User: The target is a phage protein, or possibly one domain of it: MTKFSLIPNPTFSATASIPRAGAEDGKLTFTFRHKTLEELRAMDERLQKAAEGKKAIVEPQADYLMEIVEGWALPDEFTRDNVIVLLQNYPRAFDSIGLAYTKELMGMREKN

The starting binder is an antibody Fv: VH: QITLKESGPTLVKPTQTLTLTCTFSGFSISDPGEEASWIRQPPGKALEWLASIHWLSFKEYNPSLKSRLTVTKDTSKNQVVLTMTNMDPVDTATYYCARQVEGYFDYWGQGTLVTVSS VL: DIQMTQSPSSLSTSVGDRVTITCRASQDIDDDLAWYQQKPGKAPKLLIYDATSLFSGVASRFSGSGSGTDFTFTISSLQPEDVATYFCQQYDSTPYTFGQGTKLEIK

Computed backbone of the complex, before any changes:
């Protein structure tokens, strides 16, 4: 156990439950990058502006994920192209990954 | 000081898409830690949670309705928008937006009654 | 989904009486339970969160107790302005679910 530091560890892990058509949620563990609240607010504003008035927002979402994710527990290489493949195949994945990220970052751990 | 207000149509025909907007005052929906939700109440019946949206725009949906629901956020207007497709008379209810704290709701809008009929 | 069952469904009692309403969850929800008051034509108002914590500005005659699956809401001395329907709500897991409500009236 490391002692408390003003500067947090640069990464942490959390698992997302990703909805799948006709099946139970898939569990996928990510290695996330720590971001400050100021950085996260700025990133959210950029995503909203990039998605404004658009129906297809997969590329802006992938860019967001590349900023907060360092890696994943899949045999596939973690790349922007493969993130896009995930988002195209699992329309609710972006939100599920983001929920897992924010719950761990904000210290709102699941009781169960 | 904190207020939420729902706006949108009060009458919708079966199969049409409902779009409701919630406008927030007294806080920004993008302030760290803020969450908002949509909840509905059919006349004389229990409340039903529909969806939530986080300050970072991540979303969560009631599984029973997830294919029909979309929630989005417009930070510049301090608004959240609910879209519900394929409306049916059983969806007649008062629709509320509320501020969410860890899953409970501390401030509610006044609600808007949406009637679905031919 | 976690089912929330309230008892009684309605209650008629006198000003000054102690009122007790119960809520039972279909599975252990720890203390992730809230109580709401809803007056006719109005939105619900939060009274109690985390099963026992009084929300800011709520009168001290309101209280909550319990954990796990069995929860109790109490009004120590009923006032005329307490005529309303009261709901419990669990937030241990999604979908968040509400009890069917208890309608409270004064004789």
């Amino acid at each position: 156990m490391t002692k408390f530091s003003l500067i947090p560890n640069p990464t942490f892990s959390a698992t997302a439950s990703i909805p799948r058509a006709g099946a139970e949620d898939g569990k996928l563990t990510f290695t996330f990058r720590h971001k400050t609240l100021e950085e996260l607010r700025a990133m959210d504003e950029r995503l909203q502006k990039a998605a404004e008035g658009k129906k297809a927002i997969v590329e802006p979402q992938a860019d967001y994920l590349m900023e907060i994710v360092e890696g994943w527990a899949l045999p596939d290489e973690f790349t922007r192209d493969n993130v896009i493949v995930l988002l195209q195949n699992y329309p609710r994945a972006f939100d599920s990954i983001g929920l897992a990220y924010t719950k761990e970052l904000m210290g709102m751990r699941e009781k169960n | 000081q904190i207020t939420l207000k729902e706006s949108g149509p009060t009458l919708v025909k079966p199969t049409q898409t409902l779009t409701l907007t919630c406008t927030f005052s007294g806080f920004s929906i993008s302030d760290p830690g803020e969450e908002a939700s949509w909840i509905r109440q059919p006349p004389g019946k229990a409340l039903e949670w529909l969806a939530s949206i986080h300050w970072l725009s991540f979303k969560e949906y009631n599984p029973s309705l997830k294919s029909r629901l979309t929630v989005t956020k417009d930070t510049s207007k301090n608004q959240v928008v609910l879209t519900m497709t394929n409306m049916d008379p059983v969806d007649t209810a008062t629709y509320y937006c509320a501020r969410q704290v860890e899953g409970y709701f501390d401030y509610w809008g006044q609600g808007t009654l949406v009637t679905v009929s031919s | 989904d976690i089912q929330m069952t309230q008892s009684p469904s309605s209650l008629s009692t006198s000003v000054g009486d102690r009122v007790t309403i119960t809520c039972r969850a279909s599975q252990d929800i720890d203390d992730d339970l809230a109580w709401y008051q809803q007056k006719p034509g109005k939105a619900p108002k939060l009274l109690i969160y985390d099963a026992t914590s009084l929300f800011s500005g709520v009168a001290s005659r309101f209280s909550g107790s319990g954990s796990g699956t069995d929860f109790t809401f109490t009004i120590s001395s009923l006032q005329p302005e307490d005529v309303a329907t009261y709901f419990c709500q669990q937030y241990d897991s999604t979908p968040y679910t509400f009890g069917q409500g208890t309608k409270l009236e004064i004789k």

What is the site like?

Model: Its helices present hydrophobic residues, including L37, L40, Y64, F94 and L99, among the polar R41, D44, Q48 and D95. A highly charged loop runs from M108 to N112. Target residues have no prefix, while H: and L: mark the binder's heavy and light chains, each numbered sequentially. All structures and binding outcomes here are computer predictions, not measurements.

User: Is the H:S30D plus H:E102D variant a weaker or stronger partner for the target?

Model: Apparently neither; predicted binding is about the same. In CDR-H1, H:D30 puts a negative charge near D44, and neighboring H:D31 loses its salt bridge to R41. In CDR-H3, the shorter H:D102 only grazes M108, where the glutamate rests against it. The starting design remains the parent, the best so far, on which each variant is built.

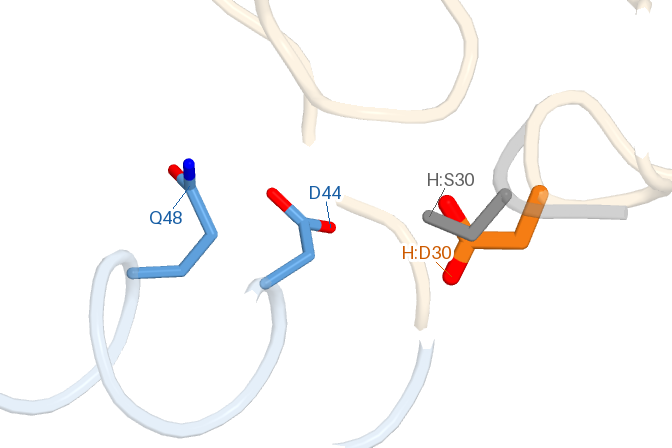
H:S30D beside D44 and Q48, with the old side chain gray, the new one orange and target residues blue. In every panel, a dashed line is a polar contact in that particular model; the text counts only contacts that most of the models share.

User: How does binding shift, if at all, with H:E35Y and H:F58Q?

Model: It is predicted to shift sharply downward. In the parent, H:F58 of CDR-H2 nestles against Y64, F94, G98, L99 and T102, while H:E35 hardly reaches M108. Losing the ring is a plausible cause, but the mutations come together and the variant has no reliable pose to inspect.

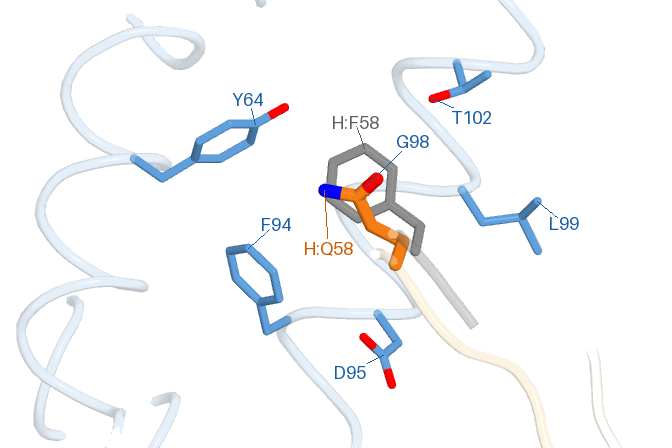
H:F58Q among Y64, F94, L99 and T102.

User: Assess whether H:F58K alone is likely to gain or lose affinity.

Model: It is expected to lose a great deal, and the binder cannot be placed with confidence. A flexible, charged lysine presumably makes a poor substitute for a flat ring on this largely hydrophobic patch.

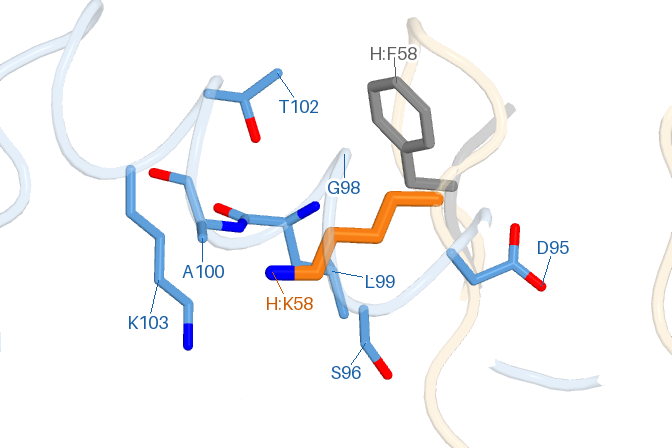
H:F58K laid onto the parent's pose, near D95, G98, L99 and T102.

User: Does H:S57I with H:E102D make a weaker or stronger partner?

Model: Neither, by prediction, so the parent stays. H:S57 in CDR-H2 hydrogen-bonds to D44; isoleucine does so through its backbone and adds packing against D44, L47 and F94. Losses may offset that: the salt bridges from H:D31 to R41 and framework H:K73 to D44 disappear, and H:D102 again scarcely meets M108.

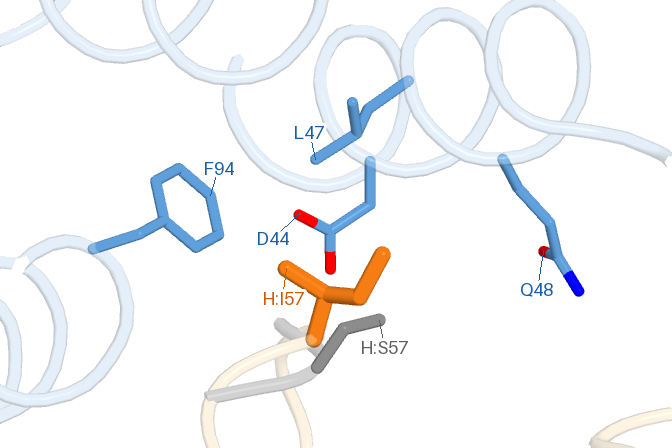
H:S57I with D44, L47, Q48 and F94.

User: Can you tell me how binding shifts with H:W55H and H:S57Y?

Model: Modelled binding drops steeply, leaving no dependable pose. The parent's H:W55, also in CDR-H2, lies against L37 and R41. Histidine offers less surface there, and tyrosine may crowd the serine's place beside D44, but either or both could be responsible.

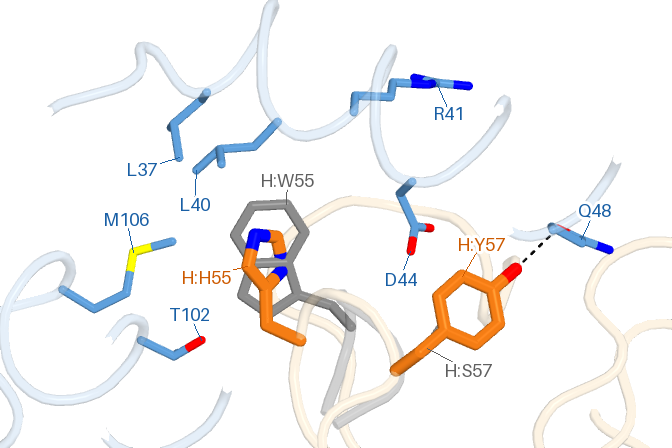
H:W55H and H:S57Y near L37, R41, D44 and Q48.

User: Is H:S57N likely to gain or lose affinity?

Model: It is predicted to lose affinity. Asparagine gives up the serine's hydrogen bond and only brushes D44, Q48 and D95. The H:K73 salt bridge to D44, the H:T75 hydrogen bond to Q48 and H:W55 packing against R41 also go. This suggests that the fit against D44 matters more than simply being polar.

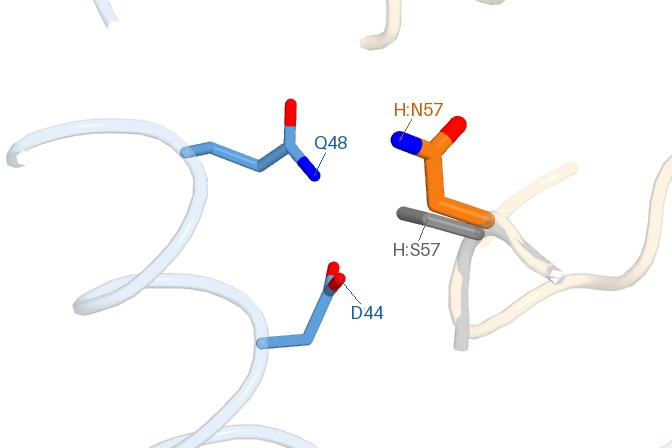
H:S57N beside D44 and Q48.

User: Is the H:F58Y plus H:E102D variant weaker or stronger?

Model: Stronger, the prediction suggests, and it becomes the parent. H:Y58 keeps a ring against Y64, F94, G98 and L99, trades contact with T102 for D95, and adds a hydrogen bond to Y64. H:D102 makes little contact with M108. The new hydrogen bond is an appealing explanation, though neither mutation is tested alone.

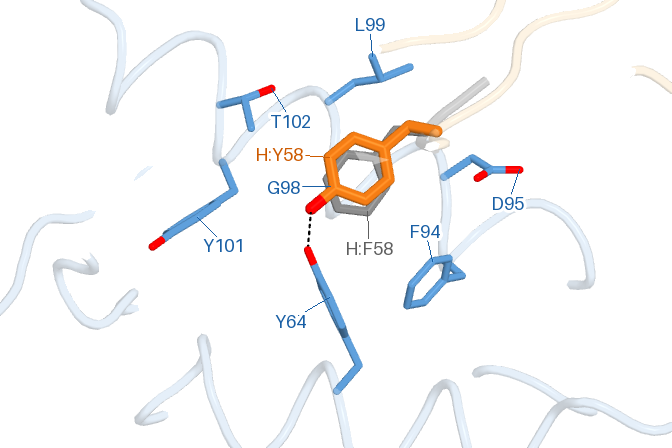
H:F58Y among Y64, F94, D95, G98 and L99.

User: How does binding respond to H:E60Q with L:D30L?

Model: Computed binding shifts upward, and both mutations carry forward. H:Q60 in CDR-H2 leans on L99 as the glutamate does. In CDR-L1, L:D30 skims K111 and N112, while the leucine has no lasting contact. Elsewhere, H:W55 picks up M106 and H:D102 picks up R109. Shedding two negative charges might help, but contacts at the mutated positions don't explain the gain.

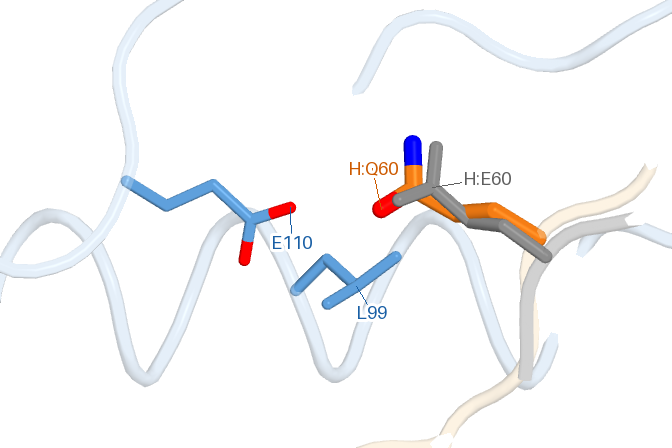
H:E60Q with L99 and E110.

User: Assess whether H:Y58M with L:D50Y gains or loses affinity.

Model: A large loss is expected, with no trustworthy pose. Methionine is hydrophobic but lacks both the ring and the hydroxyl that suit the Y64 patch. L:D50 in CDR-L2 has only a glancing contact with K111, yet swapping its charge for a bulky ring could contribute too.

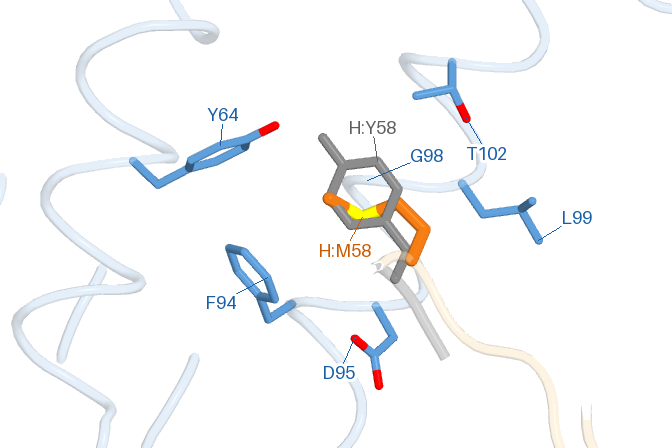
H:Y58M near Y64, F94, D95 and L99.

User: Do H:S57H and H:Y58W make a weaker or stronger partner?

Model: Much weaker, as modelled. Both replaced residues make hydrogen bonds in the parent, H:S57 to D44 and H:Y58 to Y64. Two larger neighbors may not fit, although the variant's placement is too uncertain to show this.

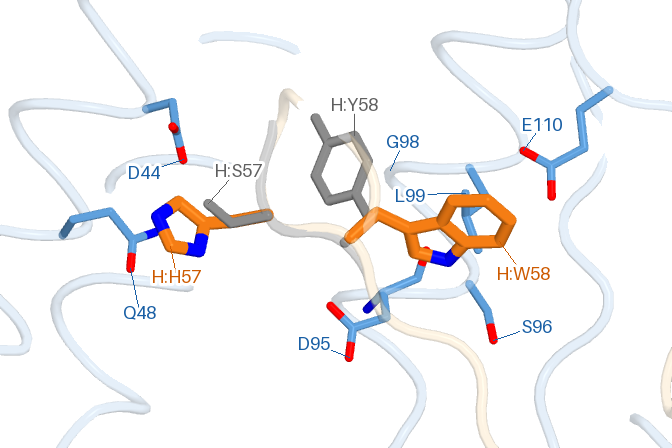
H:S57H and H:Y58W laid onto the parent's pose, near D44, Q48, D95 and L99.

User: What shift, if any, comes with H:S57R and H:Y58R?

Model: A large downward one is predicted, and no clear pose emerges. Arginines could in principle pair with D44 or D95, but that apparently cannot replace a compact serine hydrogen bond and the tyrosine's packing.

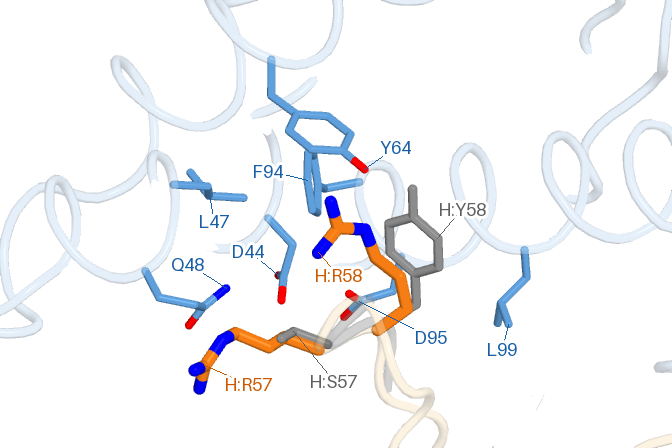
H:S57R and H:Y58R laid onto the parent's pose, near D44, Y64, F94 and D95.

User: Is affinity likely to rise or fall with H:H54N and L:D92Q?

Model: It is expected to fall a long way. In the parent, H:H54 of CDR-H2 sits against L99 and T102 and hydrogen-bonds to T102, whereas L:D92 of CDR-L3 has no consistent contact. That points toward losing the histidine, but paired mutations and an unreliable pose leave the cause open.

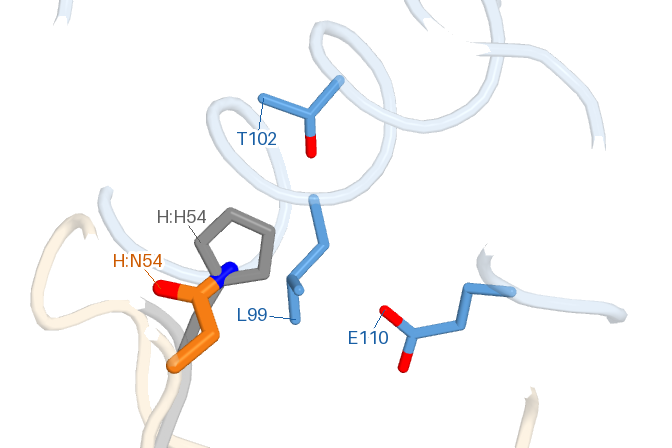
H:H54N laid onto the parent's pose, near L99, T102 and E110.

User: Is the L:D32F variant a weaker or stronger partner?

Model: Much stronger, by prediction, and it becomes the parent. This CDR-L1 position exchanges a salt bridge with K111 for packing along R109, E110 and K111. H:D102 gains contact with M108 and a backbone hydrogen bond to K111, and L:D28 gains one to N112, while the contacts from H:W55 to M106 and H:D102 to R109 lapse. Long charged side chains have nonpolar stems, and a ring lying across them probably holds this loop better than one salt bridge does.

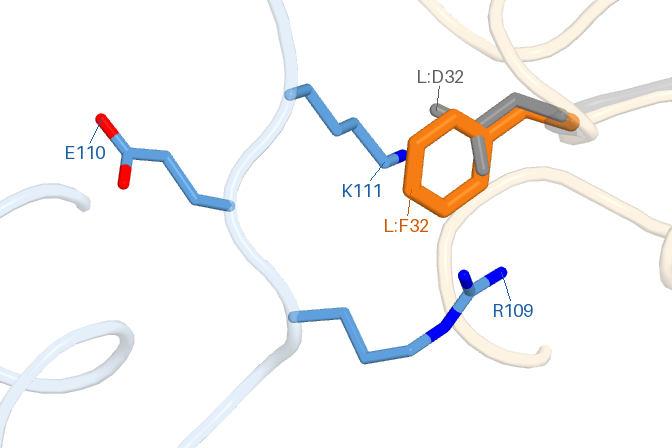
L:D32F beside R109, E110 and K111.

User: How does binding shift with H:S30D and L:F32D?

Model: Predicted binding shifts far downward. The restored aspartate touches only K111, the pose moves, and the H:K73 salt bridge to D44 goes, along with H:W55 packing against R41 and H:D102 against M108. H:D30 gains a salt bridge to R41 but sits near the like-charged D44. Given the effect of L:D32F alone, removing that ring is probably the main cause.

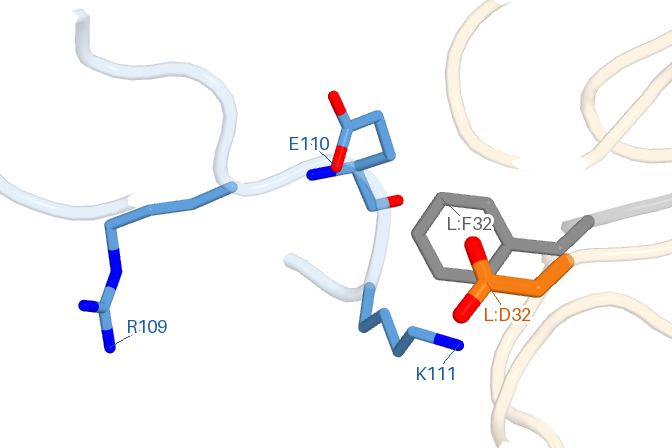
L:F32D beside R109, E110 and K111.

User: Assess whether H:Y58N with H:D102F is likely to gain or lose affinity.

Model: It is predicted to lose heavily, and the binder adopts a different pose. H:N58 leaves the Y64 patch to hydrogen-bond with R41 and D44, while H:F102 leaves M108 and K111 for K55, R92 and D95. The new contacts seem not to compensate, and the two mutations' effects cannot be separated.

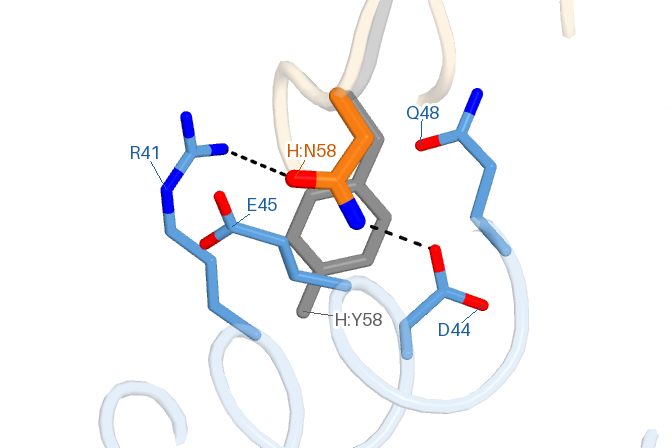
H:Y58N with the parent laid onto the variant's pose, near R41, D44, E45 and Q48.

User: Which design comes out best overall?

Model: The one carrying H:F58Y, H:E60Q, H:E102D, L:D30L and L:D32F. Its interface is confidently modelled, and it is predicted to bind far better than the start.

Its sequence is: VH: QITLKESGPTLVKPTQTLTLTCTFSGFSISDPGEEASWIRQPPGKALEWLASIHWLSYKQYNPSLKSRLTVTKDTSKNQVVLTMTNMDPVDTATYYCARQVDGYFDYWGQGTLVTVSS VL: DIQMTQSPSSLSTSVGDRVTITCRASQDILDFLAWYQQKPGKAPKLLIYDATSLFSGVASRFSGSGSGTDFTFTISSLQPEDVATYFCQQYDSTPYTFGQGTKLEIK

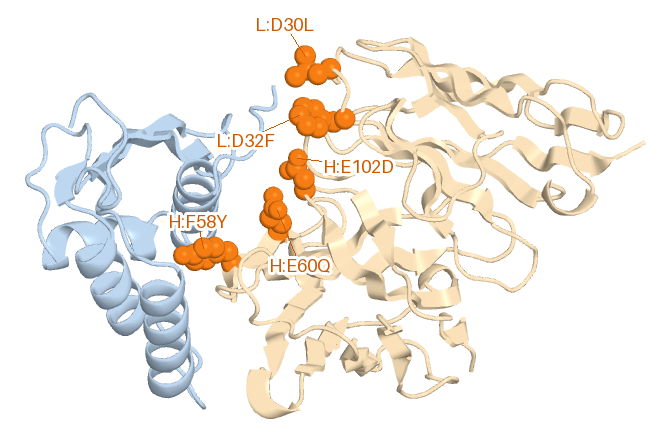
The whole final complex, with the target pale blue, the binder pale orange and side chains that differ from the start as orange spheres.

User: What does this target want from a binder?

Model: The predictions favor an aromatic ring on each part of the site. On the helices, H:Y58 covers the hydrophobic patch and hydrogen-bonds to Y64. Around it, H:H54 engages L99 and T102, H:Q60 touches L99, and hydrophobic H:W55 and H:L56 meet L37 and L40. Small H:S57 and positive H:K73 hold D44.

On the target's loop, they favor phenylalanine over aspartate at L:32, the only gain traced to a single mutation. In the final design, L:L30 also rests against K111 and N112, and acidic residues surround the ring: L:D31 and L:D50 pair with R109, H:D102 pairs with K111, and L:D92 hydrogen-bonds to N112.

They most directly disfavor lysine at H:58 and asparagine at H:57, where isoleucine seems tolerated. Glutamine, methionine, tryptophan, arginine or asparagine at H:58, rings or arginine at H:57, and H:H54N or H:W55H also look best avoided, though each appears only alongside another mutation.